User: The target is a FadR family transcriptional regulator from Alphaproteobacteria.

Target sequence: MIPDQQDELLKTRTPLETEGEDPQLVATRGANSITSRLKRAIESGVYSDGDQLPPERQLAVAFGTARSTIRKALDQLELKGLVVRRVGSGTFVSYQGPVQDTMSDVTDLISPLQLIEARIAIEPSMARLAALHASARDLDAIESILLRIEATNGDQDLFTKLDSELHLAIARCSRNPLLYRLYQHINTVRNHAQWEQMKQIILVKEKIDIYNQQHRAIFEALKMRDHATAADLIARHLETARQDLVGADSI

Starting nanobody, numbered sequentially along the chain: EVQLVESGGGLVQAGGFLRLSCELRGSISNLNNVAWFRQAPGKEREFVAGMDDEILYSEFVKGRFTISRDNAKSTVYLQMSSLKPEDTAIYFCARARKFLIFPFTEFYTYWGRGTQVTVSS

Predicted complex (target, then binder):
């Protein structure tokens, strides 16, 4: 019996061109799937920087698709900077490793309450380490920031900026580069627009004065090398902020 | 070390269905990185379907074949429906060295012996 002619036609035809939709749109959808698979191969190290990818004809056979679909997928990879094409020589991987902009997705997913919970989990330990490891020069830098915060005179934006710098300076004093890097990411979330609305409700003059008193107490504990008190005071400071956030959200 | 055992092949009429099984035996219990290939007489081994944290199908079988797994049985399945005479081949399961399914045979370290599927008209 002769095999079904439909399958023989598929071997000689572009697989995505039979569906009655715009062939250009169908080829684009197929190309996106192949782009994703090739991108994963590059990012996982199946193909390393400088490696030559298989020729378009071989990719088309392997993926069971048209050469035009593979060409579009390779164009997308080139546009993303993952490959370079060399006329007459082929397509070569150009990939140095992970980039940091994947953190922006996490930033968009985090609520203000989740941020405070993360800060409560890590900042007391950072303050403990800061009390143990800070130099006199480190303490001078923290005090310089604190004096600037105390002089903000009700400016919510400046207070918020300097508060972020103060907590980051404490993280630096832990002498742990990973904790410092982590806190830089936390500060990215703190500057998100969702926080901007909430802080306008919270940061009235009376609250700023309370936060400044708490900041001063934390600094004095750091200066005295009282690591347990520094950790406790930061935890209480963050709990104050959490309660203010909950109160503002209920309005 | 890792051993792959296919079963479920046989003779079936056009338009019929079969379910192939690939049992993974040995020190590896992870069912990721398993793929099905097939080889018709006189042809090179070609990719059919594979599974890592995503699923990849050859366009030749998309919509007709479904890959799945049962972790409790350490088994990966290929459910084949709407079978055609052109699907007649020896079907092999294979496991990749890296956590990535890709449609080239050189990326696969472990291969089963294969199971024959014959589709009559």
């Amino acid at each position: 019996m002769i095999p079904d002619q439909q399958d023989e036609l598929l071997k000689t035809r572009t697989p995505l061109e039979t569906e009655g939709e715009d062939p250009q749109l169908v080829a684009t959808r197929g190309a996106n799937s192949i782009t994703s698979r090739l991108k994963r191969a590059i990012e996982s190290g199946v193909y390393s920087d400088g490696d030559q990818l298989p020729p378009e004809r071989q990719l088309a056979v392997a993926f069971g698709t048209a050469r035009s679909t593979i060409r579009k997928a390779l164009d997308q990879l080139e546009l993303k900077g993952l490959v370079v094409r060399r006329v007459g020589s082929g397509t070569f991987v150009s990939y140095q490793g992970p980039v940091q902009d994947t953190m922006s997705d996490v930033t968009d997913l985090i609520s203000p309450l989740q941020l405070i919970e993360a800060r409560i989990a890590i900042e007391p330990s950072m303050a403990r380490l800061a009390a143990l490891h800070a130099s006199a020069r480190d303490l001078d830098a923290i005090e310089s920031i604190l004096l600037r915060i105390e002089a903000t005179n009700g400016d919510q934006d400046l207070f918020t900026k300097l508060d972020s710098e103060l907590h980051l300076a404490i993280a630096r004093c832990s002498r742990n580069p990973l904790l410092y890097r982590l806190y830089q990411h936390i500060n990215t979330v703190r500057n998100h627009a969702q926080w901007e609305q909430m802080k306008q409700i919270i940061l009235v003059k009376e609250k700023i004065d309370i936060y400044n008193q708490q900041h001063r107490a934390i600094f004095e504990a750091l200066k005295m090398r009282d690591h347990a008190t520094a950790a406790d005071l930061i935890a209480r400071h963050l709990e104050t902020a959490r309660q203010d956030l909950v109160g503002a959200d209920s309005i | 070390e890792v051993q792959l055992v296919e079963s479920g092949g046989g003779l079936v009429q056009a338009g019929g269905f079969l379910r192939l099984s690939c049992e993974l035996r040995g020190s590896i219990s992870n069912l990721n990185n398993v793929a099905w290939f097939r080889q018709a007489p006189g042809k090179e081994r070609e990719f059919v379907a594979g599974m890592d944290d995503e699923i990849l199908y050859s366009e030749f079988v998309k919509g007709r074949f479904t890959i799945s797994r049962d972790n409790a049985k350490s088994t990966v399945y290929l459910q084949m429906s709407s079978l055609k005479p052109e699907d007649t081949a020896i079907y092999f399961c294979a496991r990749a060295r890296k956590f990535l399914i890709f449609p080239f045979t050189e990326f696969y370290t472990y291969w089963g012996r294969g199971t024959q599927v014959t589709v009559s008209s």

All structures and binding outcomes here are computational estimates, and none has been measured.

The first trial is D53K+L56F+L100G. The binder's D53 forms a salt bridge with target R40, its L56 grazes target R37 and F63, and its L100 rests against target R40 and A41. What happens?

Advisor: It ranks worse than the starting design, which stays the parent. No reliable pose emerges. Lysine probably repels target R40, and glycine offers no side chain for packing, but their effects can't be separated.

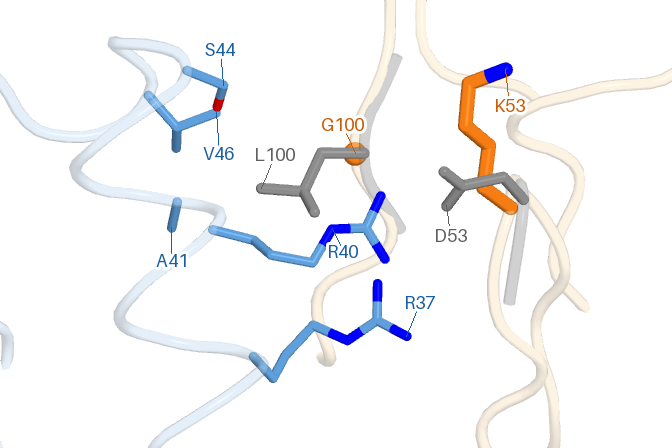
D53K+L100G near target R37, R40 and A41, with old side chains gray, new ones orange and target residues blue. These views use one predicted model apiece and draw its polar contacts as dashes; a bond that most other predictions lack is treated as absent in the text.

User: What about L56H+E59S+F102V? Besides L56's light contacts, binder E59 lies against target G64, and binder F102 nestles among target R37, L38, Y47 and F63.

Advisor: This scores below the parent, and its placement is uncertain. Valine may be too short for that largely hydrophobic patch, though the other swaps could contribute.

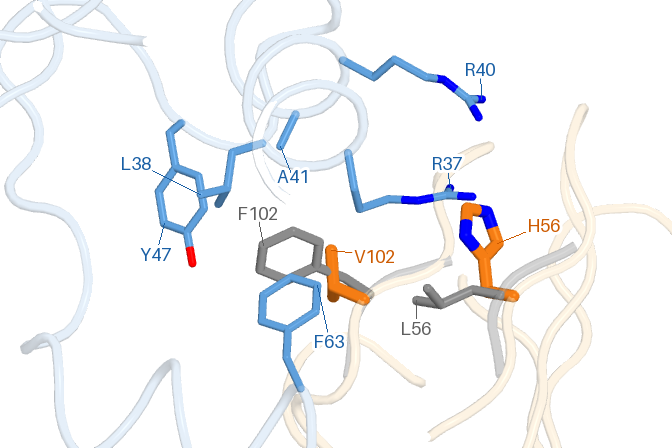
L56H+F102V beside target R37, L38, Y47 and F63.

User: And F99L alone? F99 only brushes target R40.

Advisor: The ranking is about the same, so the parent stays. The pose shifts, and leucine brushes R40 too, suggesting that the ring adds little here.

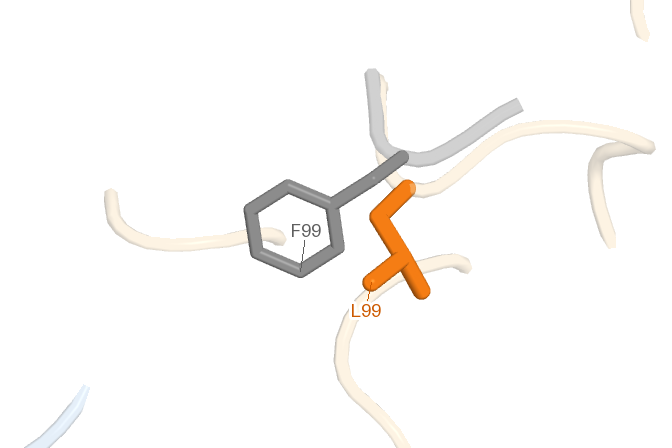
F99L, with no target residue close enough to draw.

User: Next is I55Y+K98M+F104D. I55 skims target R37, K98 skims target S44 and V46, and F104 sits against target P54, L59 and A62.

Advisor: It comes out behind in the prediction, without a dependable pose. One plausible cause among the three swaps is aspartate, whose charge would be costly to bury against a nonpolar patch.

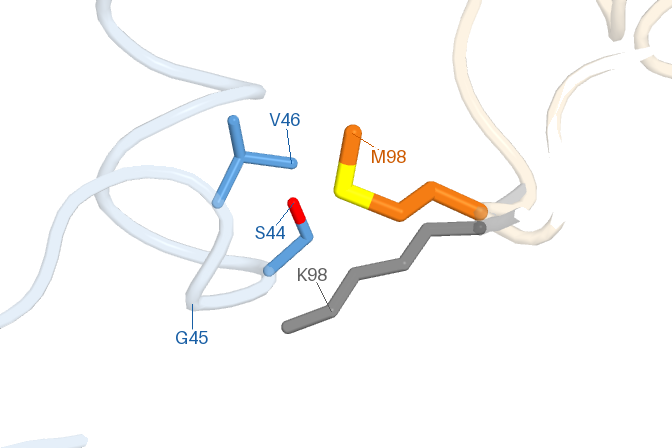
K98M beside target S44, G45 and V46.

User: How does I55V fare, given I55's glancing contact with target R37?

Advisor: It scores roughly level and isn't kept. Valine retains that faint contact, and binder L56 settles against R37 in a shifted pose. Isoleucine's extra carbon seems to matter little.

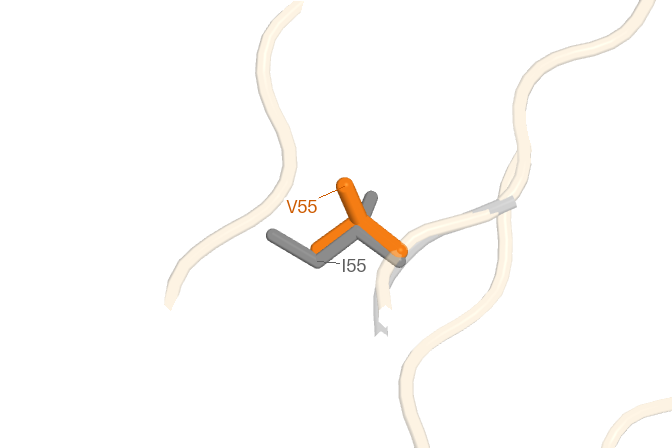
I55V, with no target residue within drawing range.

User: What of I28W+N30S+F102L? I28 and N30, in CDR1, have no stable target contact, while F102 meets target R37, L38, Y47 and F63.

Advisor: The modelled interaction gets stronger, and this becomes the parent. W28 and S30 make no stable contact either, and L102 only grazes target R37, A41 and V46. The pose shifts, bringing binder L56 against R37. The ring at 102 appears dispensable, but the contacts don't reveal which swap helps.

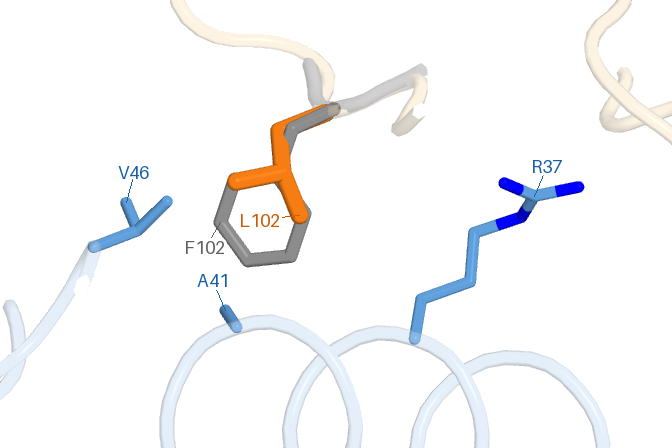
F102L beside target R37, A41 and V46.

User: Now I55P+I101F+F104P. In this parent, I55 leans on target R13, I101 makes a backbone hydrogen bond to target R37, and F104 covers target P54, L59 and A62.

Advisor: It ranks far worse, and no trustworthy pose is found. Proline restricts the backbone, so placing one in both CDR2 and CDR3 may distort the binding loops. A bulkier residue at 101 could also interfere.

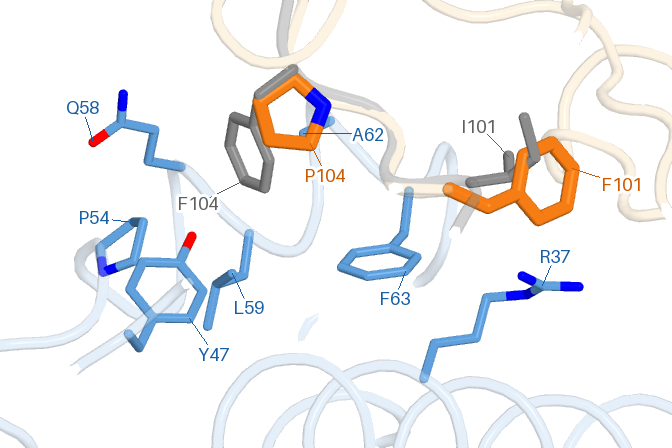
I101F+F104P near target R37, P54, L59 and A62.

User: What does Y57I+L100P+I101D do? Y57 lightly touches target F63, L100 lies on target R40 and A41, and I101 has its backbone bond to target R37.

Advisor: The combination is computed to be strongly unfavorable. With no clear pose, the reason is conjecture: proline followed by aspartate may disrupt the hydrophobic stretch of CDR3 that meets this target helix.

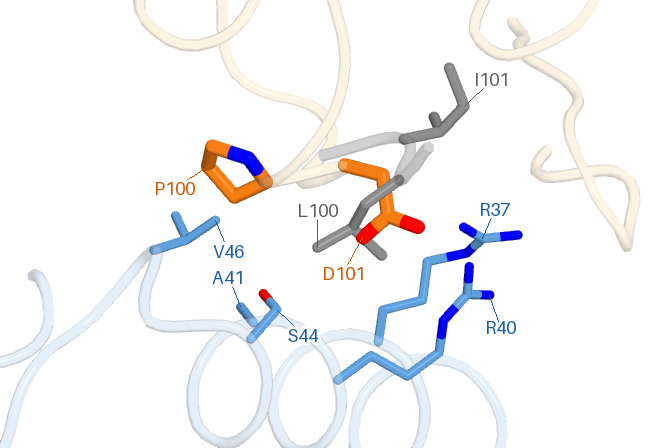
L100P+I101D near target R37, R40 and A41.

User: And S29F? S29 has no consistent contact with the target.

Advisor: That comes out ahead in the prediction and is carried forward. F29 has no consistent contact either, while the pose shifts and binder F99 loses a backbone hydrogen bond to target R40. The contacts don't explain the gain.

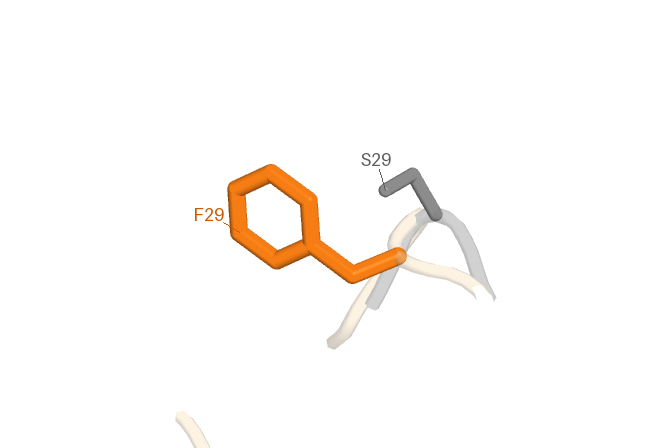
S29F, with no target residue near enough to show.

User: How about A96I, at a CDR3 position that also lacks steady target contact?

Advisor: It scores below the new parent. Isoleucine gains no steady contact, but the pose moves: binder L100 reaches target R37, and binder D52 loses its salt bridge to target R40. The added bulk may act indirectly by repositioning the loop.

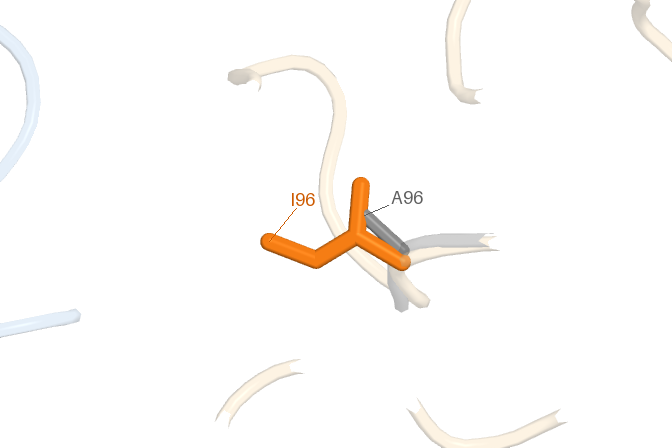
A96I, with no target residue in range.

User: Consider N32H+E54M+K98L. N32 has no regular target partner, E54 forms a salt bridge with target R37, and K98 rests on target V46.

Advisor: The modelled interaction gets much weaker. H32 still lacks a partner, and M54 merely brushes target S33 and R37. The shifted pose does add contacts: L98 meets target R175 and P177 as well as V46, binder R97 meets R175, and binder F99 regains its backbone bond to target R40. However, the salt bridges from binder 54 to R37 and binder D52 to R40 disappear, which probably outweighs those additions.

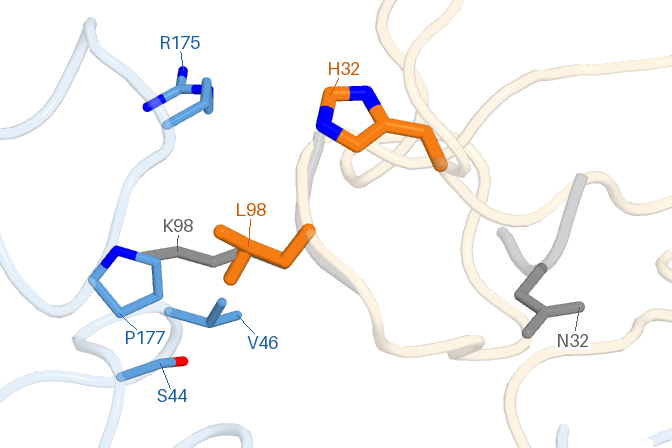
N32H+K98L with target S44, V46, R175 and P177.

User: What about F104L alone, where the ring lies against target P54, L59 and A62?

Advisor: It ranks worse. Leucine holds only A62, and binder E59 leaves target G64 as the pose shifts. In this parent, the smaller side chain seems to cover the patch less well.

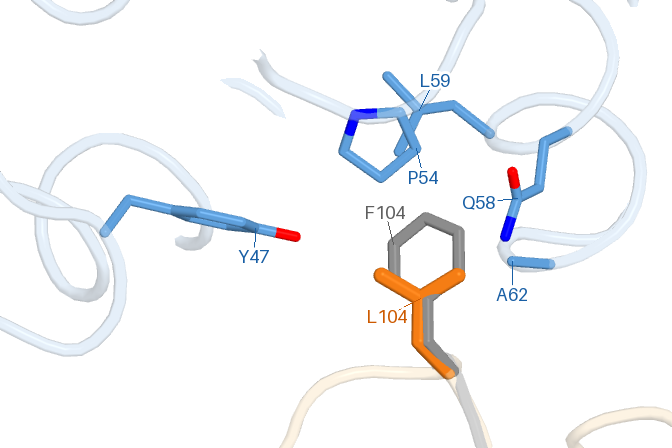
F104L beside target P54, Q58, L59 and A62.

User: Next is D53E+L100K+F107L. D53 pairs with target R40, L100 contacts target R40 and A41, and F107 sits on target V46 and Y47.

Advisor: It falls far behind in the prediction and can't be placed reliably. Lysine would put a positive charge beside target R40, a likely penalty, although neither of the other swaps is tested separately.

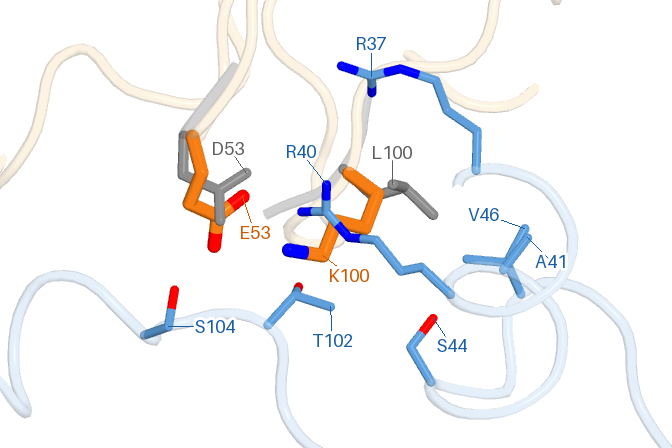
D53E+L100K near target R37, R40 and A41.

User: And D52K+E54S+I101L? D52 forms salt bridges with target R37 and R40. E54 also pairs with R37, and I101 makes a backbone hydrogen bond to it.

Advisor: This scores far below the parent, with no convincing pose. Reversing one negative charge and removing another probably undermines CDR2's attraction to the target arginines. The part played by I101L is unclear.

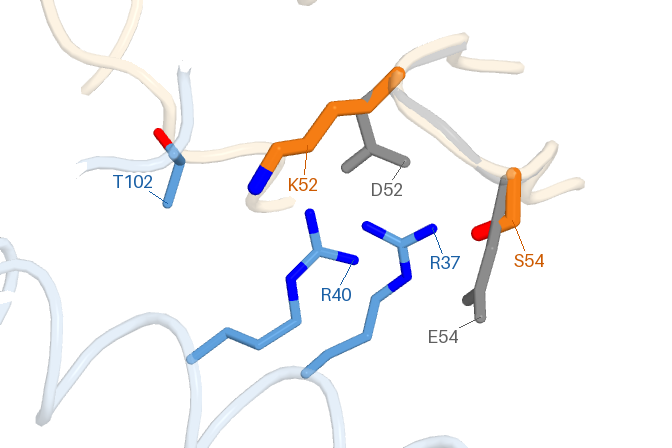
D52K+E54S near target R37, R40 and T102.

User: What happens with S30D? S30 makes no lasting target contact.

Advisor: The swap is computed to be unfavorable. The binder adopts a different pose, yet D30 makes no lasting contact either, so no direct interaction accounts for the result.

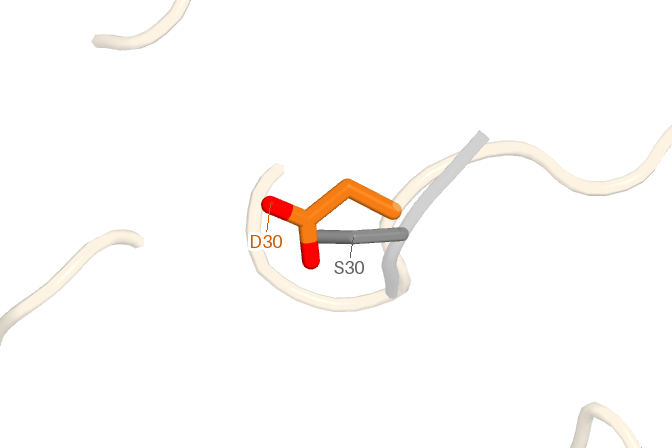
S30D, with no target residue close enough to appear.

User: How does D53L+I55F+K98R compare? D53 has its salt bridge to target R40, I55 grazes target R37, and K98 lies against target V46.

Advisor: It ranks much worse, leaving the pose unresolved. Leucine cannot replace aspartate's charge pairing with R40, which is a plausible cause, though the larger residues at 55 and 98 might also fit poorly.

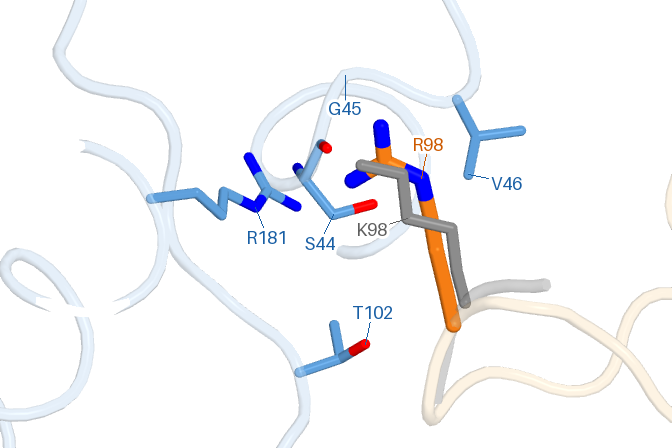
K98R near target S44, G45 and V46.

User: What about L100V+F104L+F107P? L100 rests on target R40 and A41, F104 on target P54, L59 and A62, and F107 on target V46 and Y47.

Advisor: The modelled interaction gets much stronger, and this becomes the parent. V100 keeps target R40 and A41, L104 meets target Q58 and A62, and P107 holds target V46. The pose shifts, and binder L102 now lies against target Y47. Since F104L alone ranks worse, its neighbors evidently matter. Perhaps the smaller side chains and proline's constraint together reseat CDR3, but no single swap can take the credit.

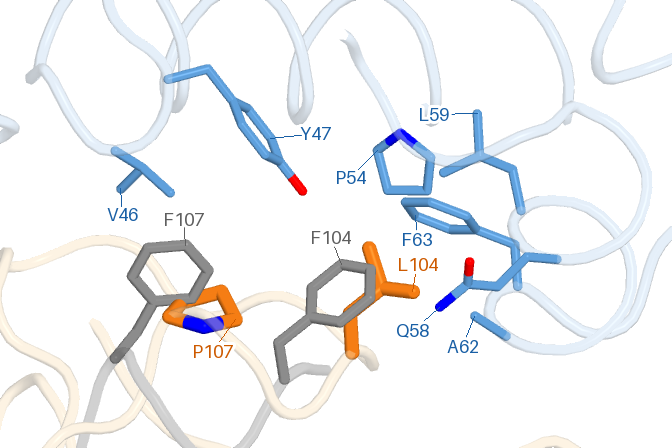
F104L+F107P beside target V46, Y47, Q58 and A62.

User: Which design ranks best overall?

Advisor: The one carrying I28W+S29F+N30S+L100V+F102L+F104L+F107P. It ranks far better than the start, with moderate confidence in its predicted interface.

Its sequence is: EVQLVESGGGLVQAGGFLRLSCELRGSWFSLNNVAWFRQAPGKEREFVAGMDDEILYSEFVKGRFTISRDNAKSTVYLQMSSLKPEDTAIYFCARARKFVILPLTEPYTYWGRGTQVTVSS

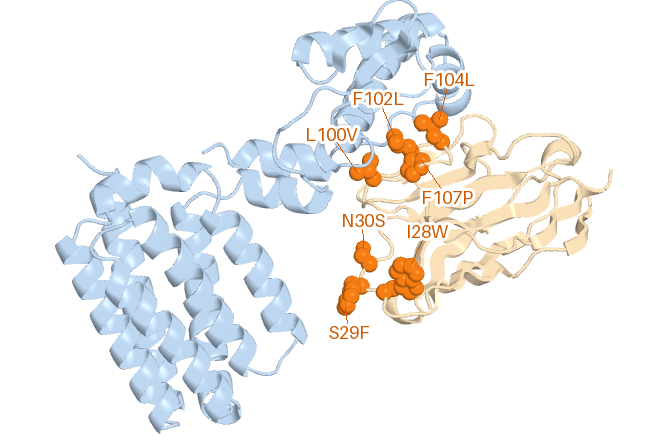
The whole final complex, with the target pale blue, the binder pale orange and side chains that differ from the start as orange spheres.

User: What does this target want from a binder?

Advisor: The predictions favor an acidic CDR2 facing target R37 and R40. In the best design, binder D52 and E54 form salt bridges with both arginines, and D53 with R40. Every trial changing one of these acids ranks worse, although always alongside other swaps.

They also favor a hydrophobic CDR3, whose side chains need not be aromatic. Binder V100 and L102 together cover target R37, R40, A41 and Y47, while binder I101 supplies the backbone bond to R37. Binder P103 and L104 cover target Q58, A62 and F63, binder K98 and P107 meet target V46, and binder E106 hydrogen-bonds to target Y47. In CDR1, phenylalanine at 29 is favored for reasons the contacts don't show.

Mostly on evidence from combined swaps, the predictions argue against positive charge at binder 52, 53 or 100, aspartate at 101 or 104, and glycine or proline at 100. A96I and S30D are each unfavorable alone. Smaller hydrophobic residues depend on context: leucine at 104 is favored only in the company of V100 and P107.